A minibinder against a Vibrio DUF4174 domain-containing protein

The target, a DUF4174 domain-containing protein from Vibrio, or possibly one domain of it: MKKILATLAMFATCSVNALTLSDYVPTDSALAQAIHLTSERLSRTMSLDLPDKDILIIDTSKTAEHDYEVNELKQYDSLLLVGGTEHVQKAMITLFGFSVSGDALIVDNIKGPEQIKVKRYAPDTEVPVQEKAIGLLKMLKSESK

The starting design, a 70-residue minibinder: MIEGARIIREDGEPVLQFRRNGRPIEIELVEEGDRHVMDAADPELAEVLDLANRAVRNGEPFDLEAARRQ

Backbone model:
């Protein structure tokens, strides 16, 4: 007579180190909201392999130059600067003393003495907010898997 | 002052690596709608970016020192 054993070999090895998104100031930014929602959906469905990083979203159209405190920002792994090309450029110059053009910029490695790395999001045509959110999240994953 | 500019590949993407006033900086070169727009405050970086983007786009060698001799 064979014993009926339900062998449940459960590995509690699913450590979910996931992308953490913070907003620099509370804002009703449609793009920031879309990035948050899209990130949650992609993480839940495992549709995109998101990096294990702390990202600060800054809507540069909603902040002033004197509001930036660089030491406070260095708590994060990366900045995601949004809010339109002119505002993003001004913020970039204020924070780092240089800029490149882009509708949005990702600035990596801001914590340490390593080189900062800048990625541009600069579509040739206007794109919907949801498409922009996906594009920006894909740029965050471009680091090693 | 921009020094030591070169194009490297990171995860298959061309990246401009350089030092500016001693600070090491990397800028990813290839993205959708690859247009270079001059920075209002830093014409040297704008020149370097223009050369780097052309080198990647046209498959040409990147040689900042040779371009500066022209």
């Amino acid at each position: 007579m064979k014993k009926i054993l339900a062998t449940l070999a459960m590995f509690a090895t699913c450590s979910v180190n996931a992308l953490t998104l913070s907003d620099y100031v509370p804002t009703d930014s449609a793009l920031a909201q879309a990035i948050h929602l899209t990130s949650e959906r992609l993480s839940r469905t495992m549709s995109l392999d998101l990096p294990d990083k702390d990202i600060l979203i800054i809507d540069t159209s909603k902040t002033a130059e004197h509001d930036y405190e660089v030491n406070e920002l260095k708590q994060y792994d990366s900045l995601l600067l949004v809010g339109g090309t002119e505002h993003v450029q001004k913020a970039m110059i204020t924070l780092f003393g240089f800029s490149v053009s882009g509708d949005a910029l990702i600035v990596d490695n801001i914590k340490g003495p390593e080189q900062i790395k800048v990625k541009r999001y600069a579509p040739d045509t206007e794109v919907p907010v949801q498409e922009k959110a996906i594009g920006l999240l894909k740029m965050l994953k471009s680091e090693s898997k | 002052m921009i020094e030591g500019a070169r194009i490297i590949r990171e995860d298959g993407e061309p990246v401009l690596q350089f030092r500016r006033n001693g600070r090491p900086i990397e800028i990813e070169l290839v993205e959708e709608g690859d247009r270079h727009v001059m920075d209002a405050a830093d014409p040297e970086l704008a020149e370097v970016l223009d050369l780097a983007n052309r080198a990647v786009r046209n498959g040409e060698p990147f040689d900042l020192e040779a371009a500066r001799r022209q």

All structures here are computed, and each change in binding is a prediction rather than a laboratory measurement.

The site combines a target strand, Ile116 to Arg120, with a loop around Phe98. The binder's third strand lies alongside the target strand, with Pro24, Glu26 and Glu28 making backbone hydrogen bonds to the target's Ile116 and Val118. Binder Ile25 and Leu45 cover target Phe98, while binder Glu10, Asp34 and Arg35 form salt bridges with target Lys117, Arg120 and Asp124, respectively. Each candidate is built on, and compared with, the best design so far, called the incumbent.

1. Ile25→Val shortens a side chain on the binder's third strand that rests against target Phe98 and Ile116. The candidate is predicted to bind worse, and its placement on the target is uncertain. Valine keeps the β-branching that suits a strand, so the likelier problem is its shorter reach toward these hydrophobic residues.

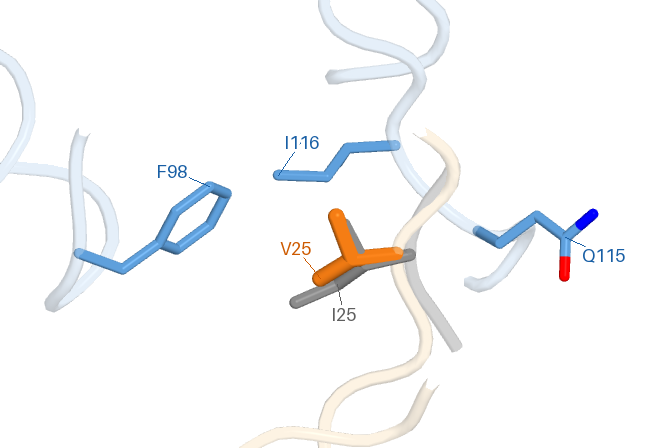
Ile25→Val near target Phe98, Gln115 and Ile116, with the old side chain in gray, the new one in orange and the target's residues in blue. Only one of the repeated predictions is pictured each time, with dashes for its possible hydrogen bonds; some don't hold up in repeat predictions, and the text doesn't count them.

2. Glu31→Met changes a fourth-strand residue that lies against target Arg120 and hydrogen-bonds to the backbone of Arg120 and Tyr121. Predicted binding is weaker, with no reliable arrangement of the complex. Methionine offers packing surface but probably cannot replace the carboxylate as a hydrogen-bond acceptor.

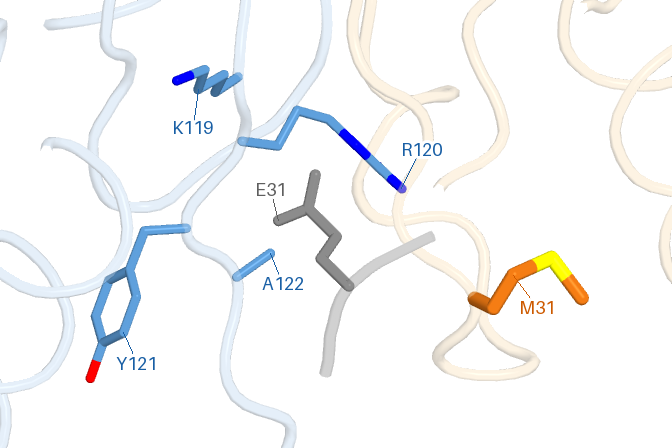
Glu31→Met, overlaid on the earlier design's pose, with target Lys119, Arg120, Tyr121 and Ala122.

3. Ile27→Leu reshapes a third-strand side chain that only grazes target Phe98, Val100 and Val118. Predicted binding is about the same, so the starting design stays. The leucine does pack against Val100 and Val118, which suggests that this hydrophobic patch accepts either isomer with little preference.

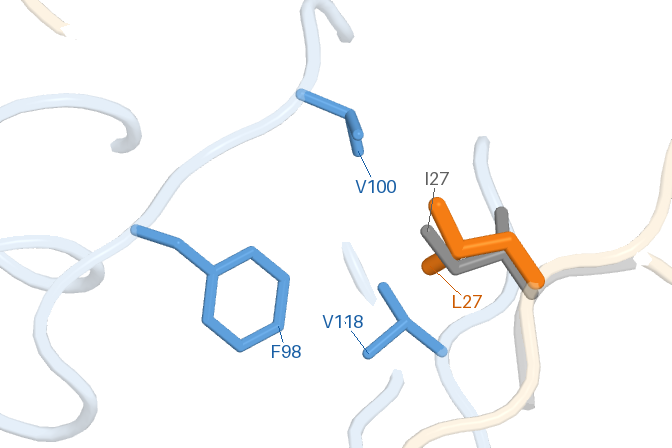
Ile27→Leu beside target Phe98, Val100 and Val118.

4. Leu45→Gln puts an amide on the binder's first helix, where leucine sits against target Phe98. This candidate is predicted to bind worse and cannot be placed with confidence. A polar side chain is presumably a poorer cover for the aromatic ring.

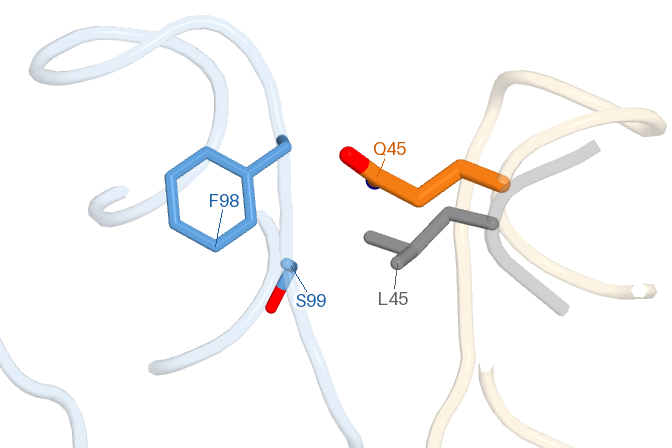
Leu45→Gln, overlaid on the earlier design's pose, with target Phe98 and Ser99.

5. Asp11→Thr removes a charge from a binder loop that brushes target Glu143 and Ser144. Predicted binding is essentially unchanged, and the mutation is not kept. The threonine has no consistent target partner, and the binder shifts. Its Arg20 trades the backbone of target Gly97 for that of Phe96, its Arg23 and Ile27 settle against target Ile116 and Val118, and its Glu10 loses the salt bridge to target Lys117. These gains and losses may cancel.

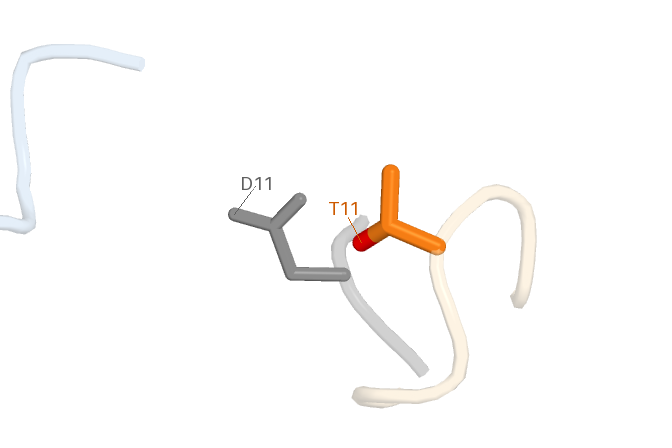
Asp11→Thr, with the old binder overlaid on the new pose.

6. Val15→Ala trims a second-strand residue in marginal contact with target Lys117. The candidate is predicted to bind far better and becomes the incumbent. The alanine makes no lasting contact with the target, but the pose moves, and binder Arg23 now hydrogen-bonds to the backbone of target Asn109 and Glu114. The Arg20 switch and the lost Glu10 salt bridge recur from candidate 5, so they are unlikely to explain the gain alone. The smaller side chain may instead let the binder sit where Arg23 can reach the target loop.

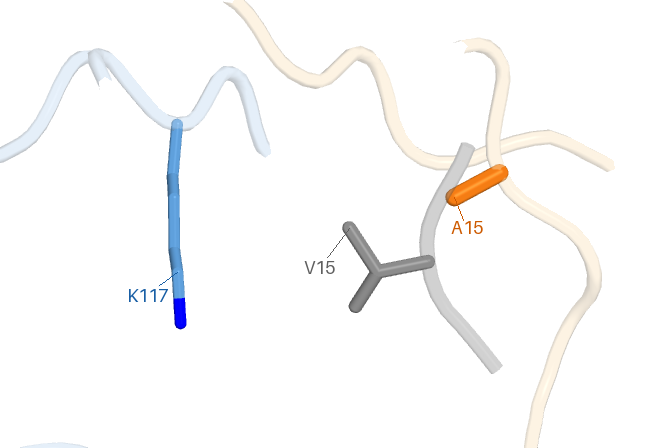
Val15→Ala near target Lys117.

7. Asp39→Glu, made with Ala15 now in place, lengthens a binder loop residue that packs against target Ile93 and shares a backbone hydrogen bond with target Ser99. Predicted binding is far weaker. The glutamate merely skims target Val100 and Ser101, and binder Arg20, Ile25 and Arg35 lose their contacts with target Phe96, Ile116 and Ser101, respectively. Since the charge is conserved, the loop probably needs aspartate's compact shape.

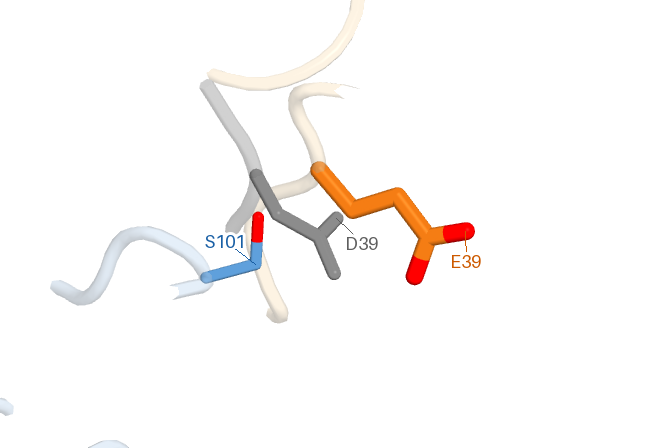
Asp39→Glu near target Ser101, with the old binder overlaid on the new pose.

8. Ile25→Gly removes the side chain that spans target Phe98 and Ile116. The candidate is predicted to bind far worse, and no dependable pose emerges. Glycine likely costs both the packing and some rigidity in the strand that pairs with the target.

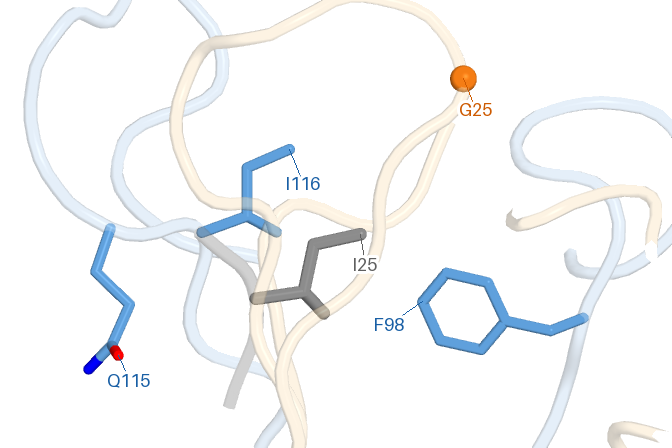
Ile25→Gly, overlaid on the earlier design's pose, with target Phe98, Gln115 and Ile116.

9. Leu49→Ile alters a first-helix residue at the fringe of target Phe98. Predicted binding is much weaker, and the binder's position is unresolved. So slight a contact does not explain the loss, though a β-branched residue might disturb the helix or its packing within the binder.

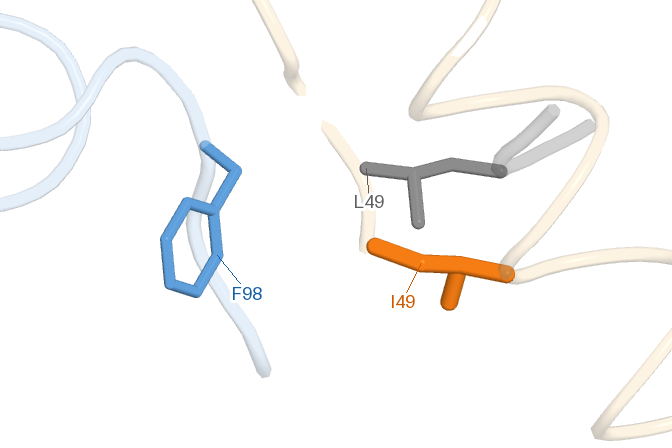
Leu49→Ile near target Phe98.

10. Ile25→Asn + Met38→Phe changes both the strand residue touching target Phe98 and Ile116 and a loop residue lying against target Val100. The pair is predicted to bind far worse, without a trustworthy pose. A short polar asparagine may pack poorly, or the rigid phenylalanine may crowd the loop, but the effects cannot be separated.

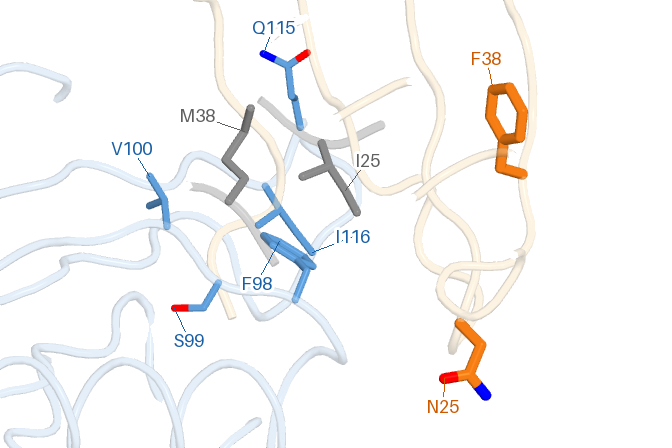
Ile25→Asn + Met38→Phe, overlaid on the earlier design's pose, with target Phe98, Ser99, Val100, Gln115 and Ile116.

11. Ile25→Val returns on the Ala15 incumbent, where isoleucine still contacts target Phe98 and Ile116. Here predicted binding is far weaker. Valine keeps Phe98 but loses Ile116, again suggesting insufficient reach. Binder Val37 and Asp39 also lose their backbone pairing with target Ser101 and Ser99. New contacts from binder Glu10 to target Lys117 and from binder Gln17 to target Gln115 evidently do not compensate.

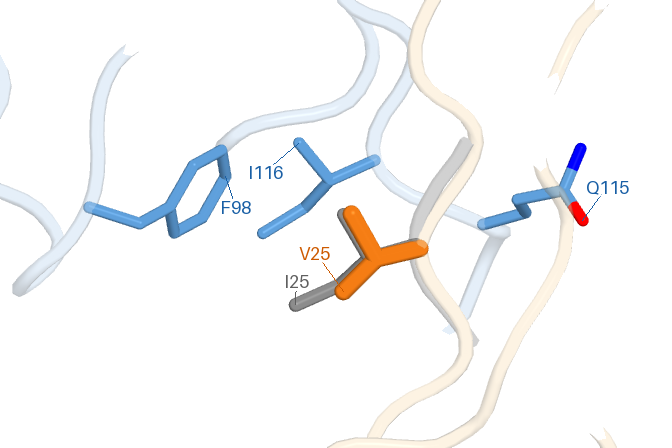
Ile25→Val beside target Phe98, Gln115 and Ile116.

12. Arg35→Val replaces a fifth-strand residue whose backbone hydrogen-bonds to target Ser101 and Arg120, while its side chain bonds to the backbone of target Pro123 and forms a salt bridge with target Asp124. The candidate is predicted to bind much worse, and its docking is uncertain. The likely cause is that valine has neither the length nor the charge for those side-chain interactions.

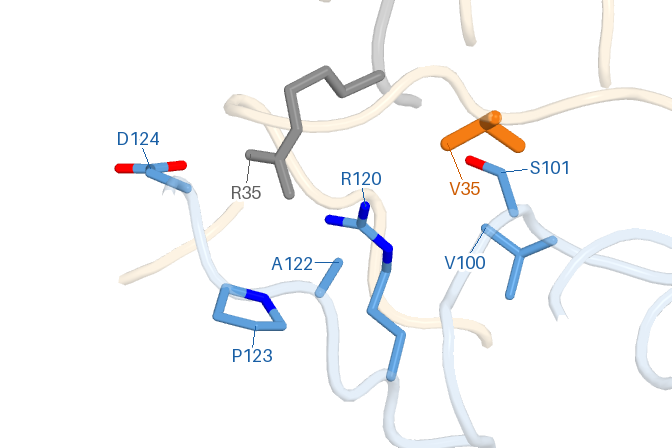
Arg35→Val, overlaid on the earlier design's pose, with target residues including Ser101, Arg120, Pro123 and Asp124.

13. Val37→Thr swaps a methyl for a hydroxyl on the fifth strand, where the binder's backbone hydrogen-bonds to target Ser101. Predicted binding is far weaker. Threonine retains a hydrogen bond to Ser101, but the backbone-to-backbone pairing goes, as does that between binder Asp39 and target Ser99. Binder Arg20 and Arg23 also release target Phe98 and Glu114, although binder Glu26 gains a salt bridge to target Lys117. The added polarity may unsettle this segment's alignment with the target loop.

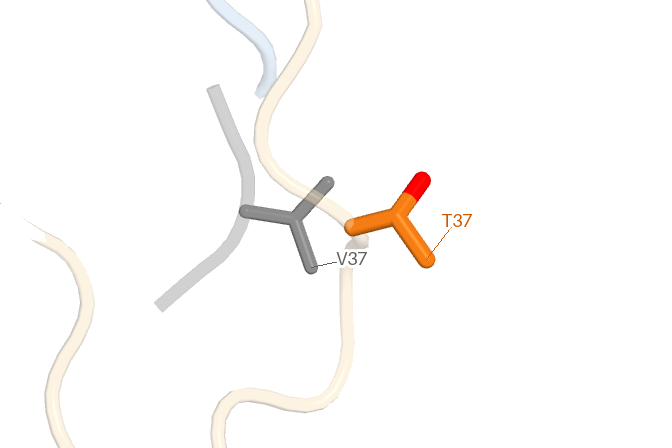
Val37→Thr, with the old binder overlaid on the new pose.

14. His36→Leu replaces a fifth-strand ring that leans on target Arg120. The candidate is predicted to bind better, so Leu36 joins Ala15 in the incumbent. Leucine has no persistent target contact, and its effect appears indirect. Binder Gln17 gains a hydrogen bond to target Gln115, and binder Glu28 and Met38 now pack against target Arg120 and Phe98. Meanwhile binder Arg20 and Ile25 leave Phe98, and binder Ile27 leaves target Val100. Removing the histidine may give the acidic Glu28 better access to Arg120.

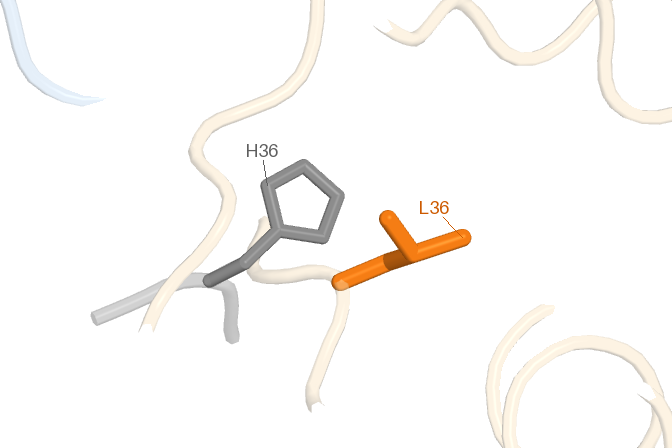
His36→Leu, with the old binder overlaid on the new pose.

15. Glu13→Tyr + Ile25→Gln changes a second-strand residue with no regular target partner and the isoleucine that now packs only against target Ile116. Predicted binding is stronger, and both mutations are carried forward. Tyr13 lies against target Lys145, and Gln25 keeps the Ile116 contact. Binder Glu28 adds packing and a salt bridge with Lys145, and binder Glu10 regains target Lys117, while binder Arg20 loses its bond to target Phe96. Glutamine may be long enough to reach Ile116, with its polarity tolerable now that Met38 covers Phe98. Neither mutation is tested alone, so neither can take the credit.

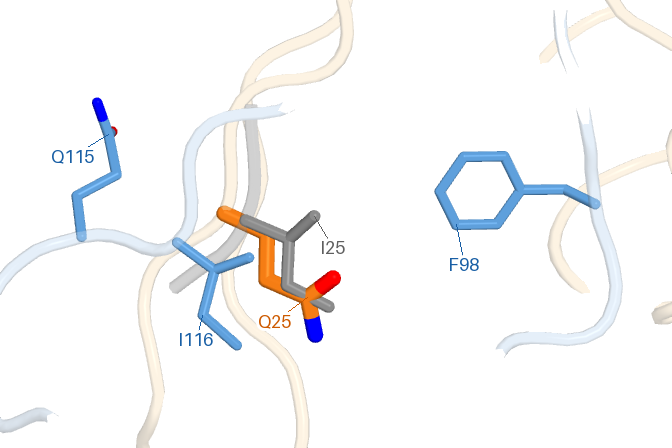
Ile25→Gln beside target Phe98, Gln115 and Ile116.

16. Asp39→Ile makes a binder loop residue hydrophobic where the aspartate now hydrogen-bonds to target Gln89, packs against target Ile93 and pairs with the backbone of target Ser99. The candidate is predicted to bind far worse and has no well-defined pose. Isoleucine cannot make the side-chain hydrogen bond, and together with the glutamate result, this suggests that both size and polarity matter here.

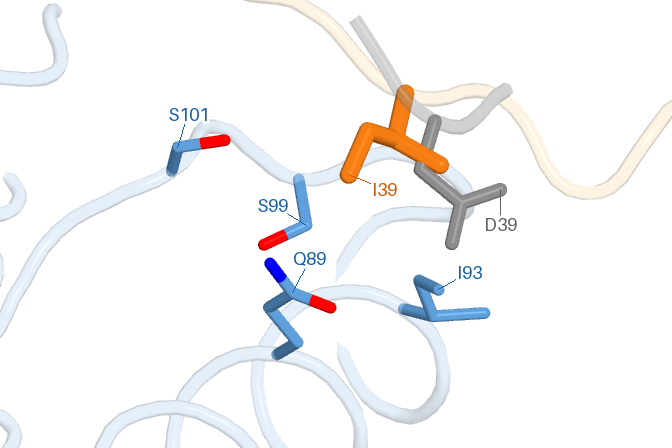
Asp39→Ile with target Gln89, Ile93, Ser99 and Ser101.

The best design overall is candidate 15, carrying Glu13→Tyr + Val15→Ala + Ile25→Gln + His36→Leu. It is predicted to bind far better than the start, and its interface is modelled with confidence.

The final sequence: MIEGARIIREDGYPALQFRRNGRPQEIELVEEGDRLVMDAADPELAEVLDLANRAVRNGEPFDLEAARRQ

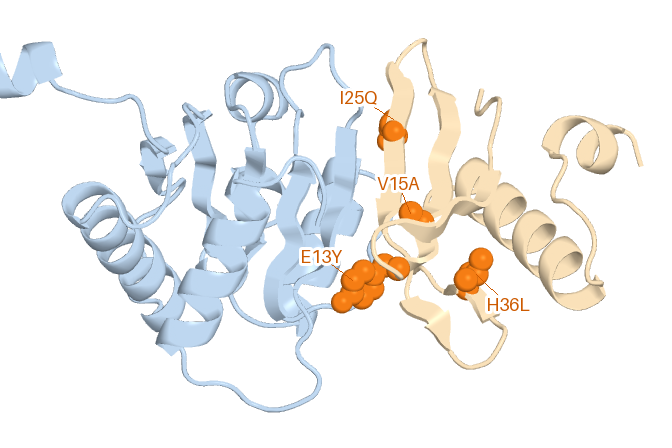
The whole final complex, with the target in pale blue, the binder in pale orange and the side chains that differ from the start as orange spheres.

The predictions favor a binder that pairs its backbone with both parts of the site. Binder residues 24 to 28 run along target Ile116 to Arg120, while binder Asp39, Ala41 and Asp42 follow target Ser99 and Gly97. Hydrophobic side chains at binder positions 27, 38 and 45 cover target Phe98, with isoleucine or leucine acceptable at 27. Acidic residues at 10, 26 and 28 complement target Lys117, Arg120 and Lys145, and the binder's Tyr13 also rests on Lys145. An arginine at binder position 23 reaches the backbone of target Asn109 and Glu114.

Elsewhere on the binder, the predictions favor aspartate at 39 and enough length at 25 to reach target Ile116, supplied by isoleucine or, in the final context, glutamine. Alanine at 15 and leucine at 36 seem to help indirectly, through how the binder sits. The changes to avoid are shortening 25, making 37 or 45 polar, putting isoleucine at 49, and exchanging Glu31 or Arg35 for hydrophobic residues, although several of these preferences come from earlier poses and involve residues outside the final interface.